Client: The target is a putative ORFan protein from Tupanvirus, possibly just one domain of it.

Target sequence: MYDTYYPCYVPQTCSNLSFSKGDTGPPGPQGPRGDPGASTLLVNSGIYGTAGTIYTQYLKSGITFTFKRNATGQYNFTMTGANTMALGYLSLMSSQPLFANFGTFTTTTASTTGTIFVWDTTSTPTDPGILFLQLVQAS

Starting binder: GGKIVMTRVALMQFPESVSDEKIEKEVKEVQEEMIEIFKEFFGDVLDVDLEDIEVEEEKKDGNIEVTIRIMEEKEVD

This is the structural model for those sequences.
């Protein structure tokens, strides 16, 4: 009898992945598509909710990026070295319904900083299995 | 069996000088991209549509912020 794992998707095929602490996380979601005049991917990074372990799949040359867990269901990020960023994507994967939003999202000509909150259906702060953040420069 | 829940949130910021028409167009493109990713991720789920998407708009710090949220789940055997 085989253990059932949550499948994951993003350009790389993955099977039998699980949300377990200490494992290499699943591949992050694919960034926005590159239509003419479309956004440019700057960061694709993930963080394991309980451990706070960082898993960065892509970082554009010349960018510095930090991502950390401050508390249960609360995360901070900072990006420097890019033009003003106008678009951020969050992706959560979990075994229960969880909600997320950016608490702050502050963009200057040199940096983007923000916070992310994650909570359950009773508005209780909660960590997902993994949280992916994609930051893009809007066209 | 178990289940996987995926939540995606997109945050878009527009200077207040950007026209409503351009904002609407950009938001629609992001919505369509988010739906496409869900269809690719879940494979067997073909009925994600615009009614499953929440869109909020807010003026903040001299910008118009648009937040787009979608959540779907799939049973895994």
């Amino acid at each position: 009898m085989y253990d059932t794992y949550y499948p994951c998707y993003v350009p790389q095929t993955c099977s039998n992945l699980s949300f377990s602490k200490g494992d290499t996380g699943p591949p992050g979601p694919q960034g926005p598509r590159g239509d003419p005049g479309a956004s440019t991917l700057l960061v694709n990074s993930g963080i394991y909710g309980t451990a706070g372990t960082i898993y960065t799949q892509y970082l554009k040359s010349g960018i510095t990026f930090t991502f950390k867990r401050n508390a249960t269901g609360q995360y901070n990020f900072t990006m420097t070295g890019a033009n003003t960023m106008a678009l951020g994507y969050l992706s959560l994967m979990s075994s229960q319904p969880l909600f997320a939003n950016f608490g702050t999202f502050t963009t200057t000509t040199a940096s983007t900083t923000g916070t992310i909150f994650v909570w359950d259906t009773t508005s209780t702060p909660t960590d997902p299995g993994i949280l992916f953040l994609q930051l893009v420069q809007a066209s | 069996g178990g289940k996987i829940v995926m939540t995606r949130v997109a945050l878009m910021q527009f200077p207040e000088s950007v026209s409503d028409e351009k904002i609407e167009k950009e938001v629609k493109e992001v919505q369509e991209e988010m739906i496409e990713i869900f269809k690719e991720f879940f494979g067997d789920v073909l009925d994600v549509d615009l009614e499953d998407i929440e869109v909020e708009e807010e003026k903040k710090d001299g910008n118009i912020e648009v937040t787009i949220r979608i959540m779907e789940e799939k049973e895994v055997d």

Consultant: All structures and binding changes here are computed predictions, unconfirmed by measurement.

Client: The binder's first-strand Leu11 pairs its backbone with target Gly88 and rests against Phe102 and Phe105, while its helical Ile37 grazes target Gln30. Would p.Leu11Phe/p.Ile37Val be a step backward?

Consultant: No, a predicted step forward, and this variant becomes the reference. The binder shifts, Phe11 keeps the same partners, and Val37 makes no lasting contact. An aromatic ring may suit the target's two phenylalanines, though neither substitution is isolated.

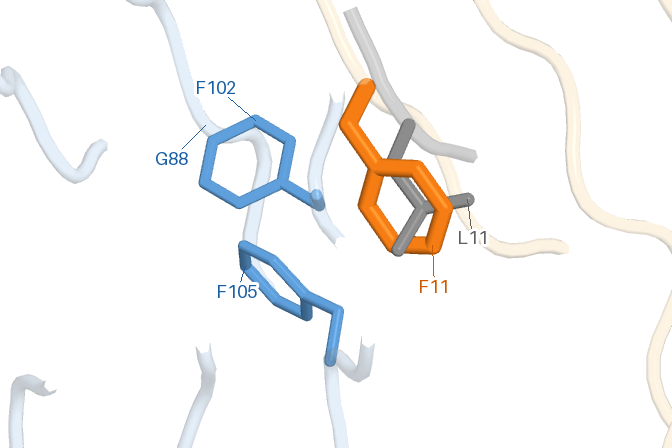
p.Leu11Phe beside target Gly88, Phe102 and Phe105, with the old side chain gray, the new one orange and target residues blue. Each close-up shows one of several predicted models, with close polar atoms joined by dashes; only those that persist from model to model count as bonds in the text.

Client: Binder Asp44 lies in a loop, with no stable target contact. Is the interaction likely to be reinforced by p.Asp44Glu?

Consultant: No, likely undermined severely, with no reliable binding pose. The contacts don't explain why a slightly longer acidic side chain matters so much.

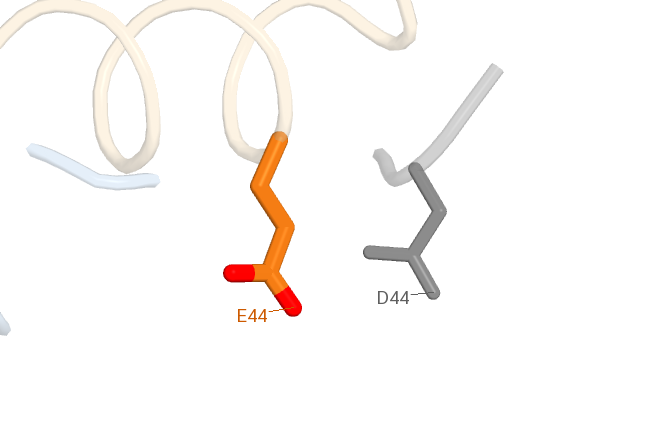
p.Asp44Glu, with no target residue close enough to draw.

Client: Val76, in the binder's third strand, also lacks a target partner. Does p.Asp44Glu/p.Val76Leu cost us anything?

Consultant: Yes, much predicted binding is lost, and the pose is again uncertain. Glu44 alone does likewise, so Leu76 need not be responsible.

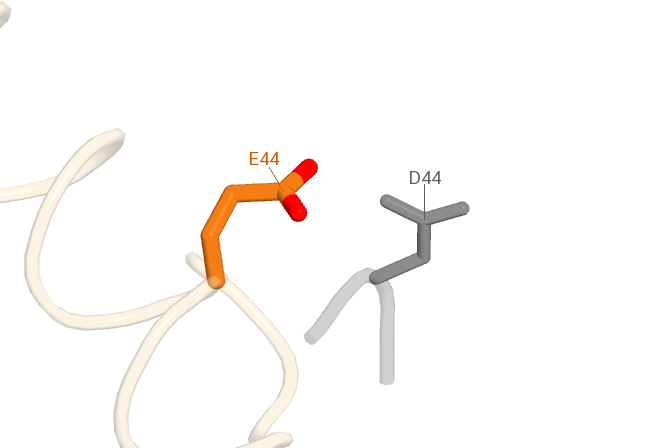
p.Asp44Glu, with no target residue in drawing range.

Client: Binder Val9 pairs its backbone with target Leu90 and nestles against Leu90 and Ala100; helical Glu29 has no regular partner. What would you expect from p.Val9Ala/p.Glu29Arg?

Consultant: Expect weaker binding, with no dependable pose. Alanine probably leaves a nonpolar gap and favors a strand less than valine, but the charge reversal could also contribute.

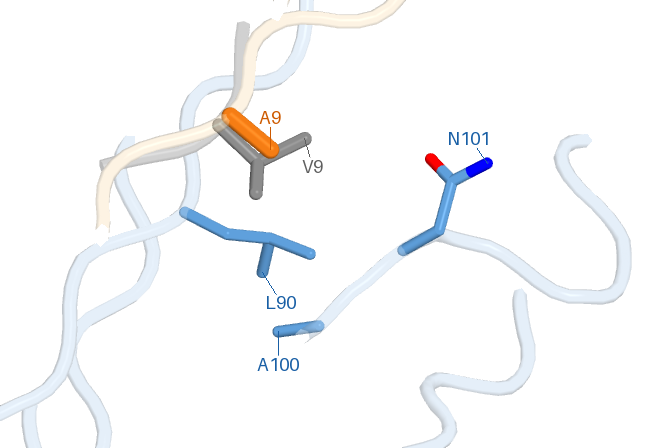
p.Val9Ala near target Leu90, Ala100 and Asn101.

Client: The binder's first-strand Ile4 leans on target Tyr9, while its helical Glu36 and terminal Asp77 are unengaged. Might p.Ile4Leu/p.Glu36Arg/p.Asp77Asn bind more poorly?

Consultant: No; predicted binding is similar, and the reference stands. In a shifted pose, Leu4 touches target Tyr9 and Met93, Arg36 and Asn77 stay free, and binder Glu33 loses its hydrogen bond to target Tyr89. Gains and losses may cancel.

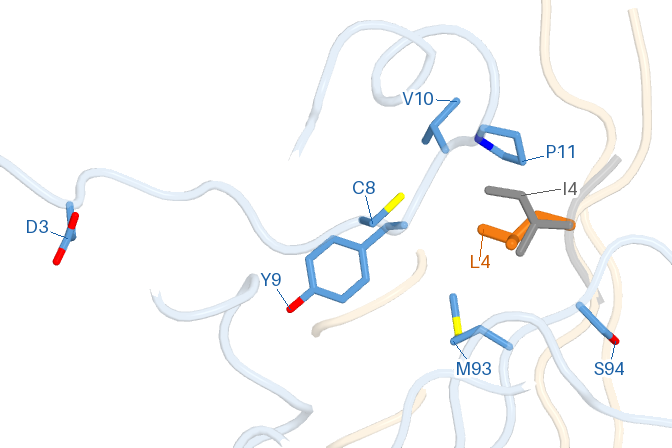
p.Ile4Leu with target residues including Tyr9, Met93 and Ser94.

Client: Glu33, on the binder's helix, lies against target Arg33, forms a salt bridge with it and hydrogen-bonds to Tyr89. Does p.Glu33Lys do anything to binding at all?

Consultant: Not really; it is predicted to be neutral and is not kept. Lys33 gives up those contacts, but the binder moves and its Met34 settles against target Tyr89, perhaps compensating. That salt bridge appears dispensable.

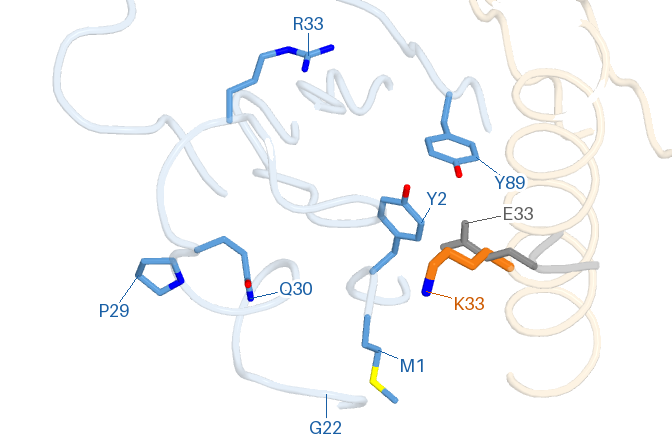
p.Glu33Lys with target residues including Gln30, Arg33 and Tyr89.

Client: In the reference, helical Met34 only brushes target Tyr89, and neither loop residue Val45 nor Val76 holds a target contact. Would p.Met34His/p.Val45Asp/p.Val76Leu set us back?

Consultant: No, the prediction is a step forward, and all three are kept. The pose changes, yet none of the new residues consistently touches the target, so contacts don't explain the gain.

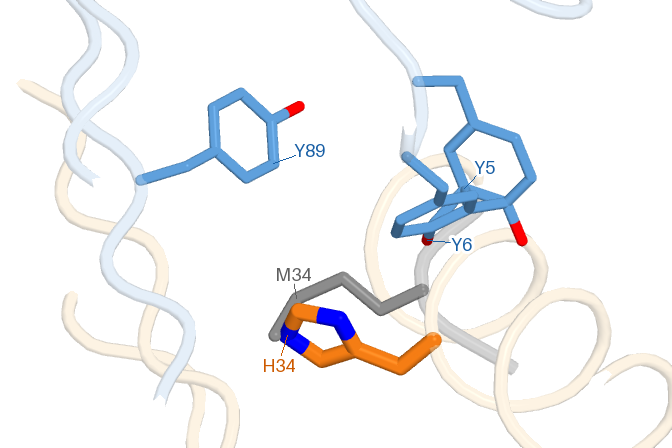
p.Met34His near target Tyr5, Tyr6 and Tyr89.

Client: Binder Phe11 still engages target Gly88, Phe102 and Phe105. On the binder's helix, Val30 skims target Tyr89 and Glu36 is free. Is p.Phe11Val/p.Val30Leu/p.Glu36Lys likely to reinforce the interaction?

Consultant: No, likely undermined heavily, leaving no trustworthy pose. Valine may be too short to cover the phenylalanines that both leucine and phenylalanine reach, although the other substitutions could share responsibility.

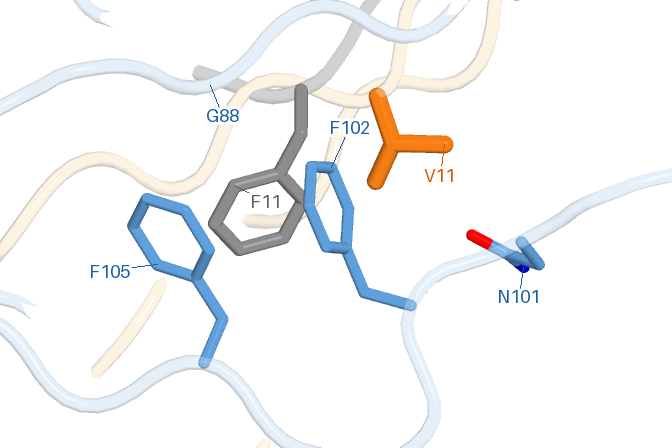
p.Phe11Val beside target Gly88, Asn101, Phe102 and Phe105.

Client: Take that unengaged binder Glu36 alone. Does p.Glu36Arg cost us any binding?

Consultant: No, it gains predicted binding and joins the reference. Arg36 lightly touches target Pro27, Gly28 and Gln30, and the repositioned binder rests its Glu33 against target Tyr89. Arginine's reach may help, though the earlier variant containing it shows no gain, so context seems to matter.

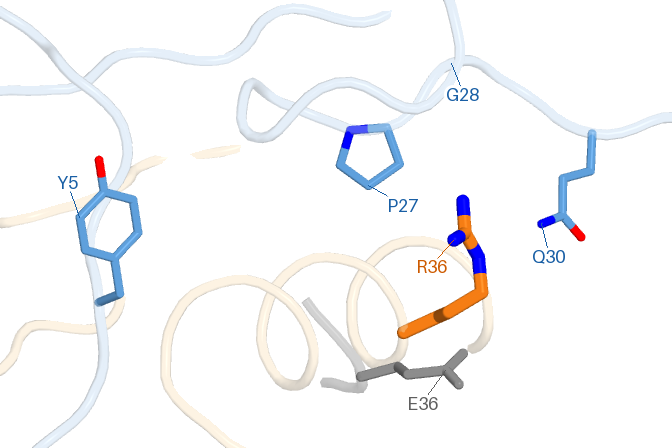
p.Glu36Arg near target Tyr5, Pro27, Gly28 and Gln30.

Client: The binder's first-strand Met6 sits against target Met93, Arg36 has those light contacts, and third-strand Glu75 has none. What would you expect from p.Met6Ala/p.Arg36Gln/p.Glu75Phe?

Consultant: Expect weaker binding, likely. Ala6 scarcely reaches target Leu92 and Met93, and Gln36 and Phe75 find no partner. As the pose shifts, binder Arg8 stops packing against target Ser91, and binder Glu33 trades packing for a hydrogen bond at target Tyr89. Shortening the side chains at 6 and 36 plausibly sacrifices useful contact.

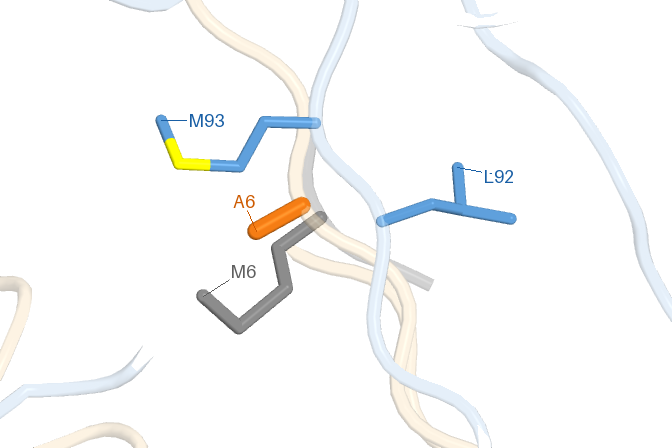
p.Met6Ala beside target Leu92 and Met93.

Client: The binder's helical Glu26 forms a salt bridge with target Arg33, while its second-strand Glu58 has no target partner. Might p.Glu26Val/p.Glu58Lys bind more poorly?

Consultant: Yes, poorer binding is expected. Neither new residue engages the target. The binder shifts, bringing its Arg36 against target Arg33 and its Arg8 off target Tyr89. Replacing a charge pair with neighboring positive charges may hurt, though Lys58 cannot be excluded.

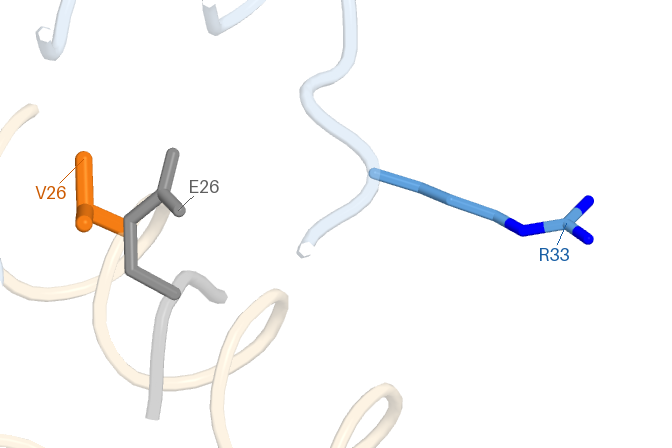
p.Glu26Val near target Arg33.

Client: Neither the binder's loop residue Leu50 nor its third-strand Ile70 keeps a target contact. Does p.Leu50Phe/p.Ile70Val do anything to binding?

Consultant: Yes, it strengthens modelled binding and gives a new reference. Neither replacement engages the target, and binder Arg8 even stops resting on target Tyr89. Better packing within the binder is conceivable, but the interface offers no explanation.

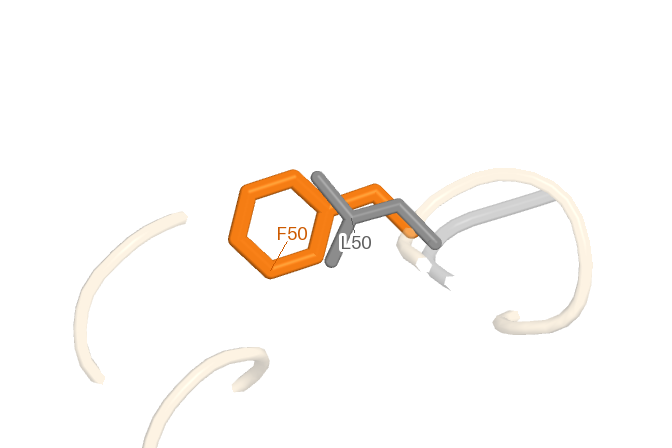
p.Leu50Phe, with no target residue near enough to show.

Client: Binder Gly1 is free, and Ile4 now just grazes target Met93 and Ser94. Would p.Gly1Ser/p.Ile4Leu be a step backward?

Consultant: No, more like standing still in the prediction, so neither is kept. Ser1 stays free and Leu4 meets target Val10 and Met93, but in the altered pose binder Gln13 loses its hydrogen bond to the backbone of target Phe105. Position 4 seems to accept either isomer.

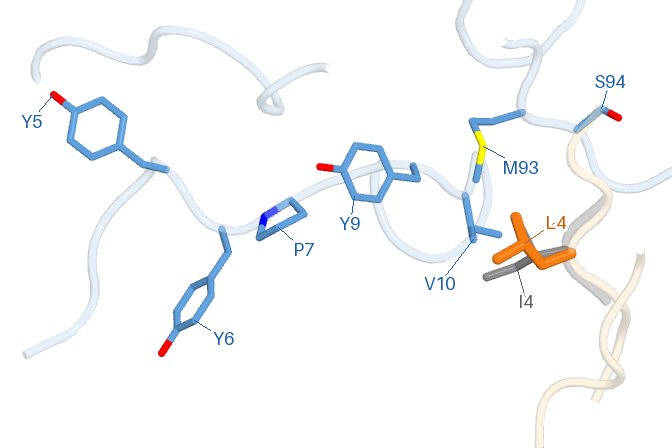
p.Ile4Leu with target residues including Val10, Met93 and Ser94.

Client: Binder Asp44 still has no stable target contact. Is p.Asp44Glu likely to reinforce the interaction in this reference?

Consultant: No, likely left as is, and Asp44 stays. Glu44 finds no partner either. Its earlier large penalty may reflect a more fragile design rather than a need for aspartate.

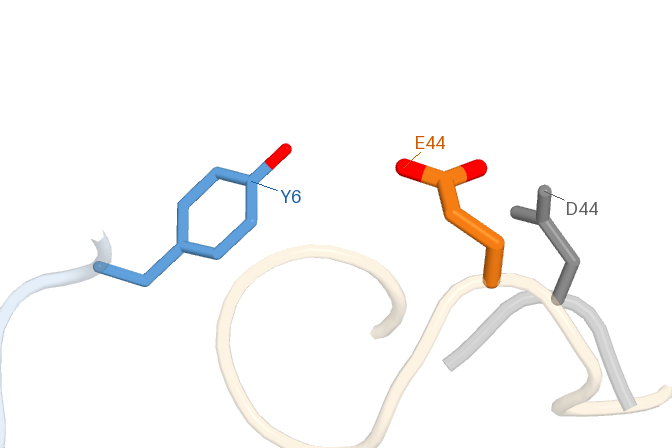
p.Asp44Glu near target Tyr6.

Client: Glu57, in the binder's second strand, is also unengaged. Does p.Glu57Arg cost us anything?

Consultant: No cost; predicted binding holds, and the reference is unchanged. Arg57 stays clear of the target, which may explain the tolerance, although binder Gln13 loses its bond to target Phe105 and binder Arg36 leaves target Gln30.

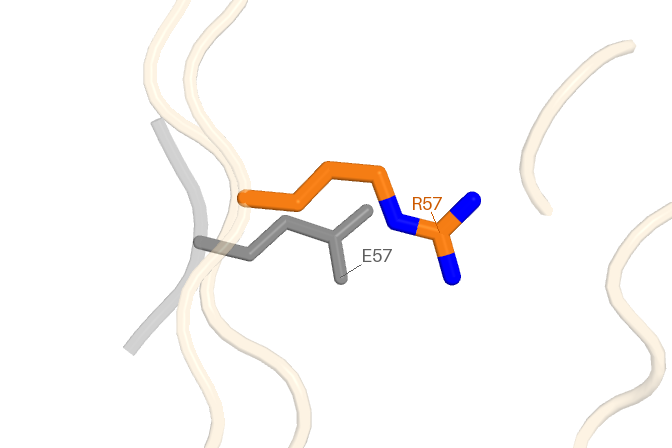
p.Glu57Arg, with no target residue close enough to draw.

Client: Ala10, in the binder's first strand, sits against target Tyr89. What would you expect from p.Ala10Arg?

Consultant: Expect much weaker binding, with no credible pose. A long, charged side chain probably cannot fit beside that ring without disturbing the strand pairing.

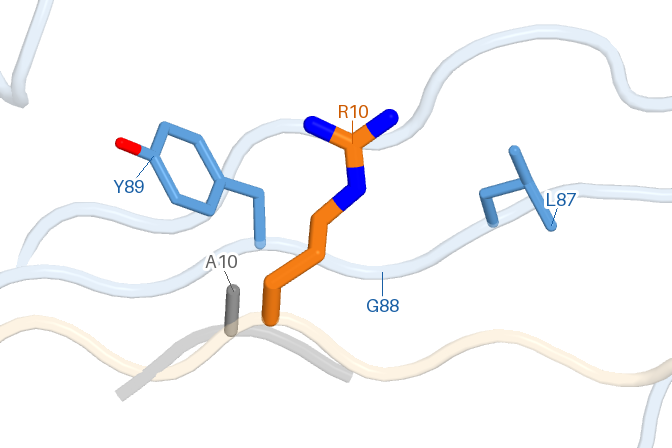
p.Ala10Arg beside target Leu87, Gly88 and Tyr89.

Client: Which design comes out best overall?

Consultant: The one carrying p.Leu11Phe/p.Met34His/p.Glu36Arg/p.Ile37Val/p.Val45Asp/p.Leu50Phe/p.Ile70Val/p.Val76Leu. It is predicted to bind far better than the start, with a confidently modelled interface.

Final binder: GGKIVMTRVAFMQFPESVSDEKIEKEVKEVQEEHIRVFKEFFGDDLDVDFEDIEVEEEKKDGNIEVTIRVMEEKELD

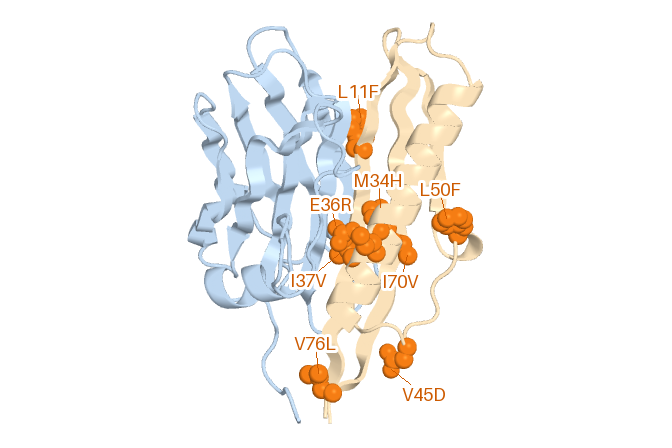
The final complex, with the target pale blue, the binder pale orange and side chains that differ from the start as orange spheres.

Client: What does this target want from a binder?

Consultant: The predictions favor a strand laid alongside the target's own, with binder Val5, Thr7, Val9, Phe11 and Gln13 making backbone hydrogen bonds to target Ser94, Leu92, Leu90, Gly88 and Ala86, respectively. They favor a small residue at 10 against target Tyr89 and, judging from combined substitutions, a large hydrophobic one at 11, a branched one at 9 and a long nonpolar one at 6. Binder Arg8 adds a hydrogen bond to target Ser91.

On the helix, they favor arginine at 36 near target Gln30 and probably an acid at 26 facing target Arg33, which binder Glu29 also pairs with. Binder Val30, Glu33 and His34 gather around target Tyr89. Nonpolar support comes from binder Phe41 against target Leu17 and Met93, and binder Met71 against target Pro97, Leu98 and Phe99.

The predictions argue against bulk at 10 and, less directly, against shrinking 6, 9 or 11 or removing the charge at 26.